Scientist: The target is a Cro/C1-type HTH DNA-binding domain-containing protein from Flavobacterium, possibly just one domain of it.

Target sequence: MTSCKSKKNNWVYFLCLMQSKIDKIEEEIVQKIFKLALEKFDGNNSLFARKSNCSEASIRRIYNGKQRMTLNMLLKLCDGLEIDLKELIEQI

Starting nanobody, numbered sequentially like the target: EVQLVESGGGLVQAGESLRLSCAASGSTDGIYGMGWYRQPPGKQREGVAAIFLGGDTFYAESVKGRFAISKANAKNTVYLQMNSLRPEDTAVYYCKVDDVDGDYWGQGTQVTVSS

The two are predicted to dock like this:
Amino acid sequence: MTSCKSKKNNWVYFLCLMQSKIDKIEEEIVQKIFKLALEKFDGNNSLFARKSNCSEASIRRIYNGKQRMTLNMLLKLCDGLEIDLKELIEQI
Amino acid sequence: EVQLVESGGGLVQAGESLRLSCAASGSTDGIYGMGWYRQPPGKQREGVAAIFLGGDTFYAESVKGRFAISKANAKNTVYLQMNSLRPEDTAVYYCKVDDVDGDYWGQGTQVTVSS
Repeated sequence: MTSCKSKKNNWVYFLCLMQSKIDKIEEEIVQKIFKLALEKFDGNNSLFARKSNCSEASIRRIYNGKQRMTLNMLLKLCDGLEIDLKELIEQI
Repeated sequence: EVQLVESGGGLVQAGESLRLSCAASGSTDGIYGMGWYRQPPGKQREGVAAIFLGGDTFYAESVKGRFAISKANAKNTVYLQMNSLRPEDTAVYYCKVDDVDGDYWGQGTQVTVSS
């Protein structure tokens, strides 16, 4: 989790705030994916990975925050969960 | 490697409460979730409650409103407060830790609820 420290009249501070907002949105998407996978697969990451045609390691790194979600990966995870991207991002 | 210490199980009467705890230690940087599963007598293990690193909580329908999961931020310790216990809550409860390198499971603790 990234925290921005206040600095006087600093473009770096502004860019940090923009990235913090982006990071928060990604975290919300990841949290919803975690919830849906818990409901559908009872937390079985091996099964979720197979249904999504991706690696279990990638799913775990996304959950941990060590890997950013690409659009391609997001679409694969939606396919494994059998939902539309629209359903996933609704209310975010 | 993650080491888990579970505590808090026991024998109680219906309507009473118990609090389970699970403390994770060792290489905890990769943990992104913690929670509990339970295995009732003669049944398959089932999910009970989970907490994601960001604080979101999830519950099985059968325990919503009665159980509460929480996390002590400083210690990688998760608690399951079990209120209004029923005989059907009788099970071995297992702490599960979700980590970037794999799943870690506790040894299990018996919770028995008598009528």

Colleague: All the structures and outcomes here are computed, and none has been tested experimentally.

Scientist: What does V100E do in the binder's CDR3?

Colleague: It ranks far worse than the starting design, our reference. V100 lies against the target's R60, R61 and N64, and with glutamate there is no reliable pose. An acid might seem suited to arginines, but this spot probably favors nonpolar contact with their long stems.

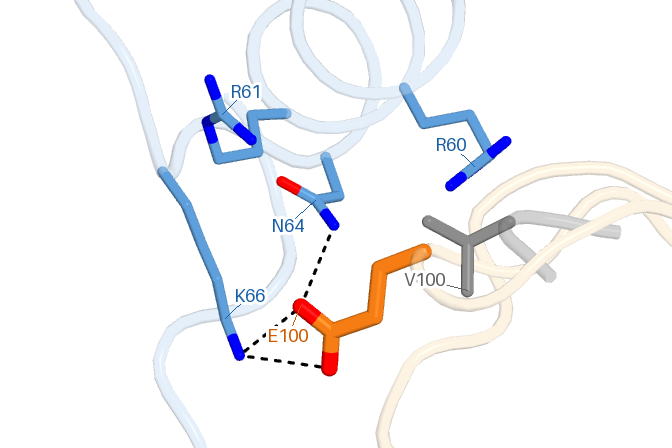
V100E beside target R60, R61, N64 and K66, with the old side chain gray, the new one orange and target residues blue. Throughout, dashed lines are the polar contacts of just the one model drawn; a bond that most other predictions lack is treated as absent in the text.

Scientist: What about G30Q+G54S+D56L+F58Y, across CDR1 and CDR2?

Colleague: That is predicted to bind much more weakly, with no dependable placement. In the reference, G30's backbone hydrogen-bonds to target N64, G54 has no steady contact, D56 touches target Q31, and F58 rests on target F34, K35 and L38. Any of the substitutions could be responsible.

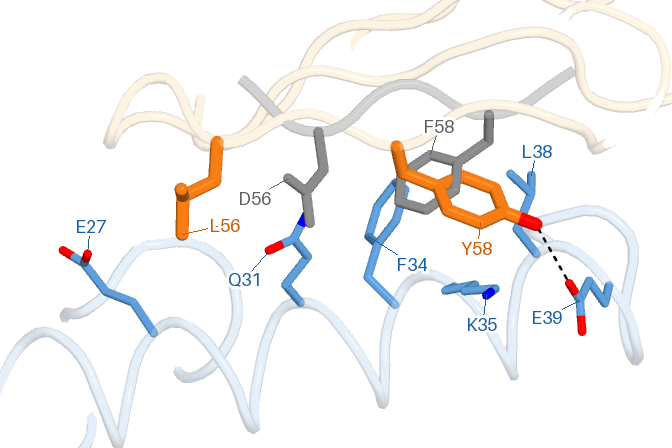
F58Y and D56L with target Q31, F34, K35 and L38.

Scientist: And F58D+D98N?

Colleague: It ranks far worse, and the pose is uncertain. The binder's D98, in CDR3, only grazes target F34. Replacing the F58 ring with a short acid beside target F34 and L38 seems the likelier problem, though the pair doesn't separate the effects.

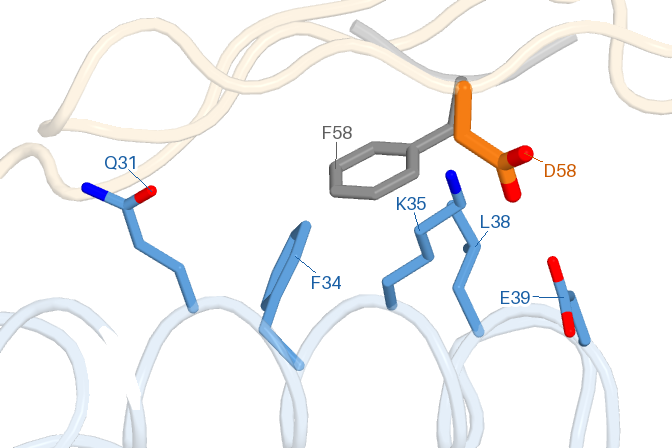
F58D near target F34, K35 and L38.

Scientist: How does F52K+G102S fare?

Colleague: It is predicted to be deleterious, and no convincing complex emerges. F52 in CDR2 covers target V30, Q31, F34 and Y63, while G102 in CDR3 just brushes target R60. Lysine may be a poor match for that largely hydrophobic patch, but the serine could contribute too.

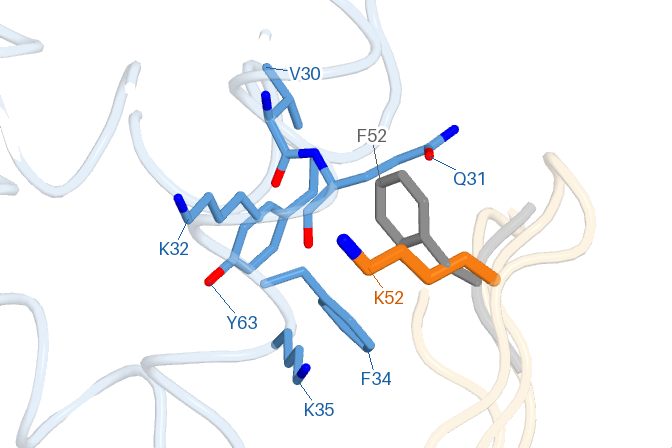
F52K, overlaid on the earlier pose, with target V30, Q31, F34 and Y63.

Scientist: What happens with Y32P in CDR1?

Colleague: Predicted binding is far weaker, with no trustworthy pose. Y32 sits against target F34, R60, Y63 and N64 and hydrogen-bonds to N45 and R60. Proline has neither the broad ring nor the hydroxyl, and may also distort the loop.

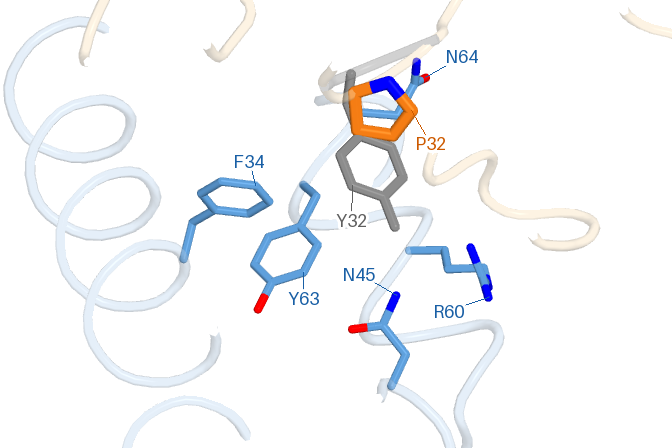
Y32P, overlaid on the earlier pose, with target F34, N45, R60, Y63 and N64.

Scientist: What about D56S alone?

Colleague: It ranks better and becomes the reference. Aspartate simply lies against target Q31, whereas serine keeps that contact and adds a hydrogen bond. The binder's L53 also settles against target N64. A small, uncharged hydroxyl seems a better partner for the glutamine's amide.

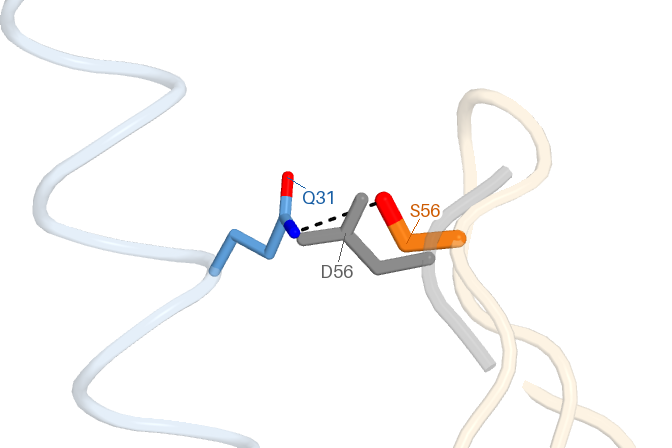
D56S beside target Q31.

Scientist: And A50N+G102A on top of that?

Colleague: The pair is predicted to bind more tightly, so both carry forward. In CDR2, A50 hardly reaches target L38, but the longer asparagine packs against it. Position 102 has a backbone hydrogen bond to target R60 before and after. The added packing may explain the gain, although Y32 loses its hydrogen bond to target R60 and L53 its packing on target N64.

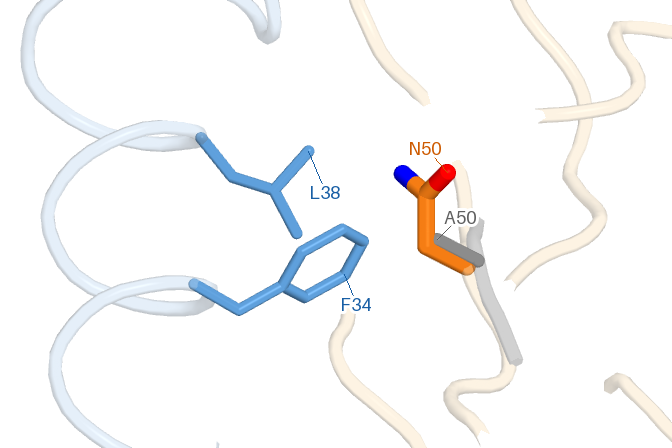
A50N with target F34 and L38.

Scientist: What comes of Y32F+D98N+V100A+D103P?

Colleague: It ranks far worse, without a credible pose. It removes the hydroxyl with which Y32 can bond to target N45, shrinks V100 beside target R60, R61 and N64, and eliminates the salt bridge from CDR3's D103 to target R60. It also neutralizes D98, near target F34. The blame can't be apportioned.

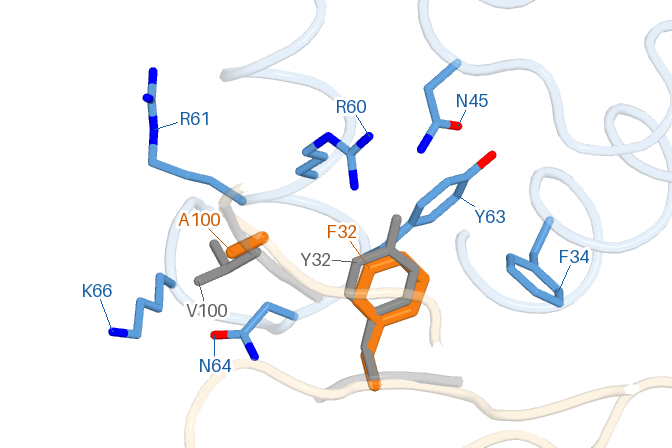
Y32F and V100A, overlaid on the earlier pose, with target N45, R60, R61 and N64.

Scientist: What does S56P do?

Colleague: It is predicted to be deleterious. Proline still lies against target Q31 but can't make serine's hydrogen bond, which plausibly accounts for the drop in this background.

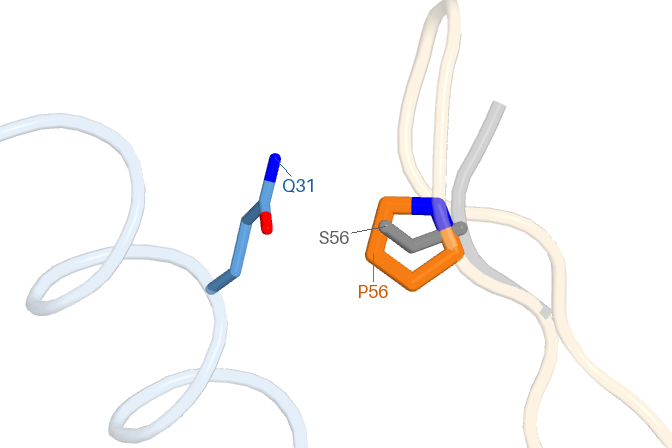
S56P beside target Q31.

Scientist: How about D29R+F58V?

Colleague: This variant is predicted to bind far more weakly and has no well-defined placement. D29 in CDR1 only skims target N64, while F58 spans target F34, K35 and L38. Valine is hydrophobic but may be too short to cover that surface. The charge reversal at 29 could also matter.

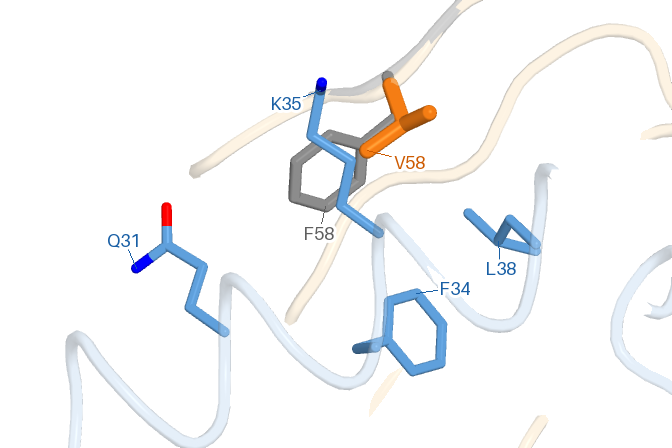
F58V, overlaid on the earlier pose, with target F34, K35 and L38.

Scientist: And L53F+K96Y?

Colleague: It ranks far worse, leaving the pose unresolved. L53 in CDR2 lightly touches target Y63 and N64, and K96 in CDR3 hydrogen-bonds to the backbone of target G43. Tyrosine may fail to reproduce the flexible lysine's bond to that loop, or either new ring may crowd its surroundings.

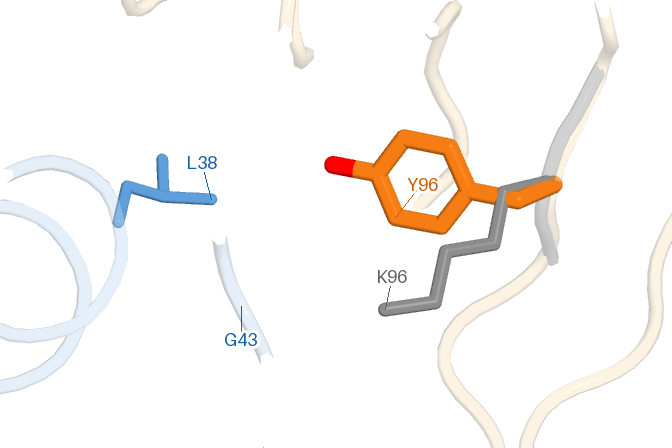
K96Y, overlaid on the earlier pose, with target L38 and G43.

Scientist: What is the outcome for S56H+A102W?

Colleague: It is predicted to be strongly deleterious, with no reliable complex. S56 hydrogen-bonds to target Q31, and the backbone of A102 to target R60. Both small residues give way to rings, so crowding is a reasonable guess, at either site.

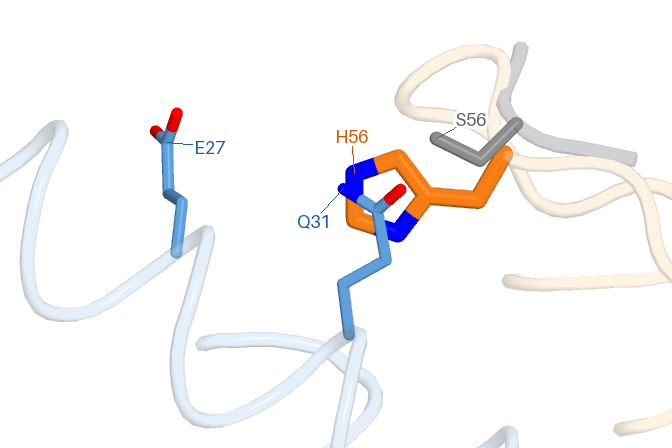
S56H, overlaid on the earlier pose, with target E27 and Q31.

Scientist: What about G54K?

Colleague: It is predicted to be neutral and isn't kept. Glycine has no lasting contact, while lysine reaches target E27 and lies against it. The charges are complementary, but no salt bridge appears, and a contact at this edge may be worth little.

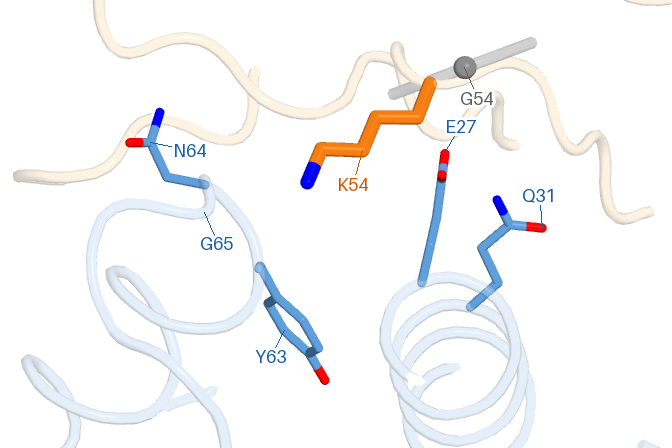
G54K with target E27, Q31 and Y63.

Scientist: And D98E?

Colleague: It ranks about the same, so the reference stays. Aspartate just grazes target F34, while the longer glutamate hydrogen-bonds to target N45. Y32 regains its bond to target R60 and L53 its packing on target N64, but V100 loses its packing on R60. These shifts may offset one another.

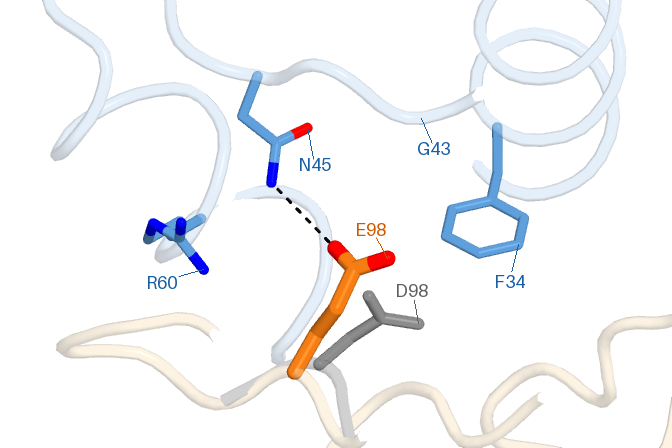
D98E with target F34, N45 and R60.

Scientist: How does Y32F+F52L do?

Colleague: Predicted binding is much weaker. F32 still touches target R60, Y63 and N64, but loses F34 and the hydrogen bond to N45. L52 retains only target F34, giving up V30, Q31 and Y63, and V100 comes away from target R60 and R61. The missing hydroxyl may matter, though the interface thins in several places at once.

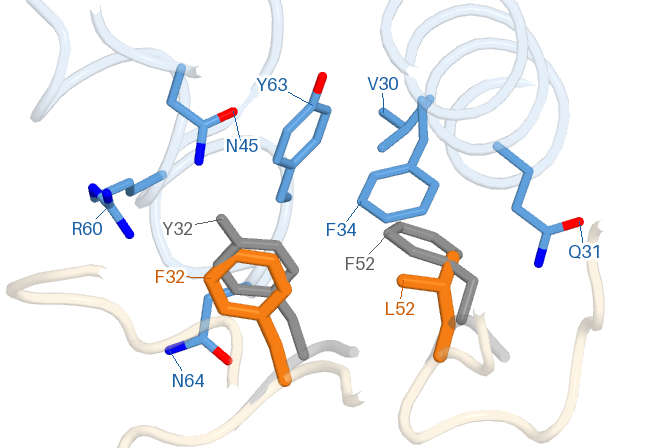
Y32F and F52L with target Q31, F34, N45, R60 and Y63.

Scientist: What does S56K do?

Colleague: It ranks worse. Lysine touches target Q31 without serine's hydrogen bond, and the binder's framework residue Y37 loses its bond to the backbone of target D42. Those lost bonds probably outweigh anything the longer side chain offers.

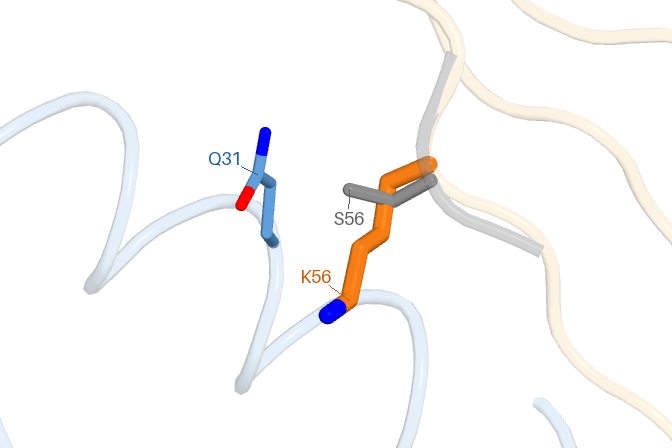
S56K beside target Q31.

Scientist: What about F52L+S56P+T57A+V100I?

Colleague: It is predicted to bind more tightly and becomes the reference. L52 touches target Q31 and F34, losing V30 and Y63. P56 lies on target Q31 without a hydrogen bond, position 57 has no steady contact either way, and Y32 loses target F34. I100 keeps target R61 and N64 and trades R60 for K66.

Isoleucine's extra nonpolar reach may help, but no variant isolates it, and the contacts don't readily explain the gain. S56P is unfavorable alone and F52L belongs to an unfavorable pair, so context evidently matters.

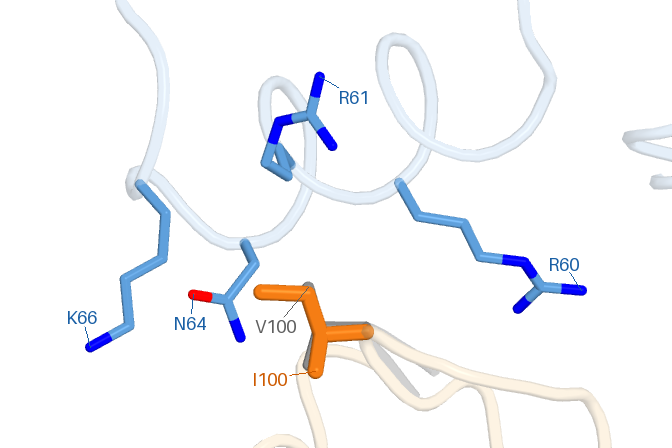
V100I with target R60, R61, N64 and K66.

Scientist: And G33A+D98E?

Colleague: It ranks better, and both substitutions carry forward. In CDR1, G33 has no steady contact, while alanine's methyl meets target F34. E98 reaches target N45 with a hydrogen bond, and Y32 recovers its bond to target R60. Since D98E alone is neutral in an earlier background, alanine may supply the gain, or the two may cooperate.

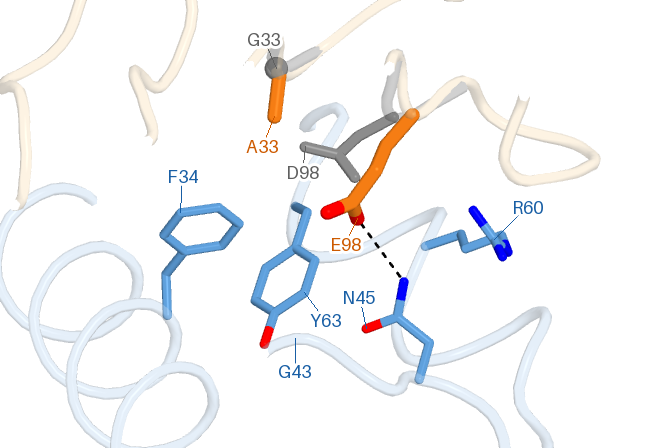
D98E and G33A with target F34, N45 and R60.

Scientist: What happens with G30L+Y32L?

Colleague: The pair is predicted to be strongly deleterious, and its placement is uncertain. Leucine at 32 can't make tyrosine's hydrogen bonds to target N45 and R60, and may fit less well against Y63 and N64. A side chain at 30 could also disturb the backbone bond to target N64.

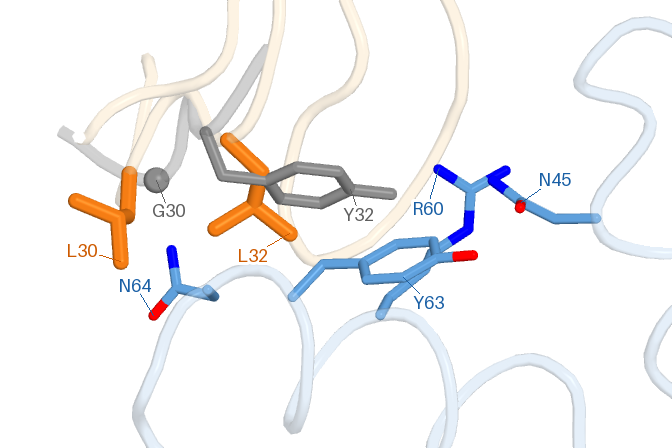
Y32L and G30L, overlaid on the earlier pose, with target N45, R60, Y63 and N64.

Scientist: Which design is best overall?

Colleague: The one carrying G33A+A50N+F52L+D56P+T57A+D98E+V100I+G102A. It ranks far better than the start, and its interface is predicted with confidence.

Final sequence: EVQLVESGGGLVQAGESLRLSCAASGSTDGIYAMGWYRQPPGKQREGVANILLGGPAFYAESVKGRFAISKANAKNTVYLQMNSLRPEDTAVYYCKVEDIDADYWGQGTQVTVSS

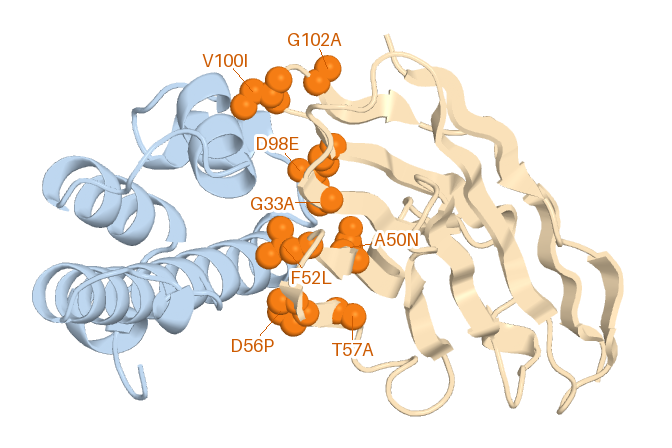
The whole final complex, with the target pale blue, the binder pale orange and side chains that differ from the start as orange spheres.

Scientist: So what does this target want from a binder?

Colleague: The predictions favor close packing along the target helix bearing Q31, F34, K35 and L38. The binder supplies it with phenylalanine at 58, a hydrophobic residue at 52, alanine at 33 and asparagine at 50. Position 56 seems to suit a compact, uncharged residue: serine, or proline in the final combination.

Around the target's R60 to K66, they favor tyrosine at binder position 32, which both packs and hydrogen-bonds to target N45 and R60, and a branched hydrophobic residue at 100. Binder D103 pairs with target R60, the backbones of D99 and A102 bond to it too, and the backbone of G30 bonds to target N64. The target's D42, G43 and N45 take hydrogen bonds from binder Y37 and G47, K96, and E98, respectively.

The clearest things to avoid are glutamate at binder position 100, proline at 32 and lysine at 56. Every variant that replaces G30, Y32 or F58 ranks far worse, as do those replacing K96 or D103, though nearly all carry other substitutions too. An added contact, like K54 on target E27, doesn't by itself mean tighter predicted binding.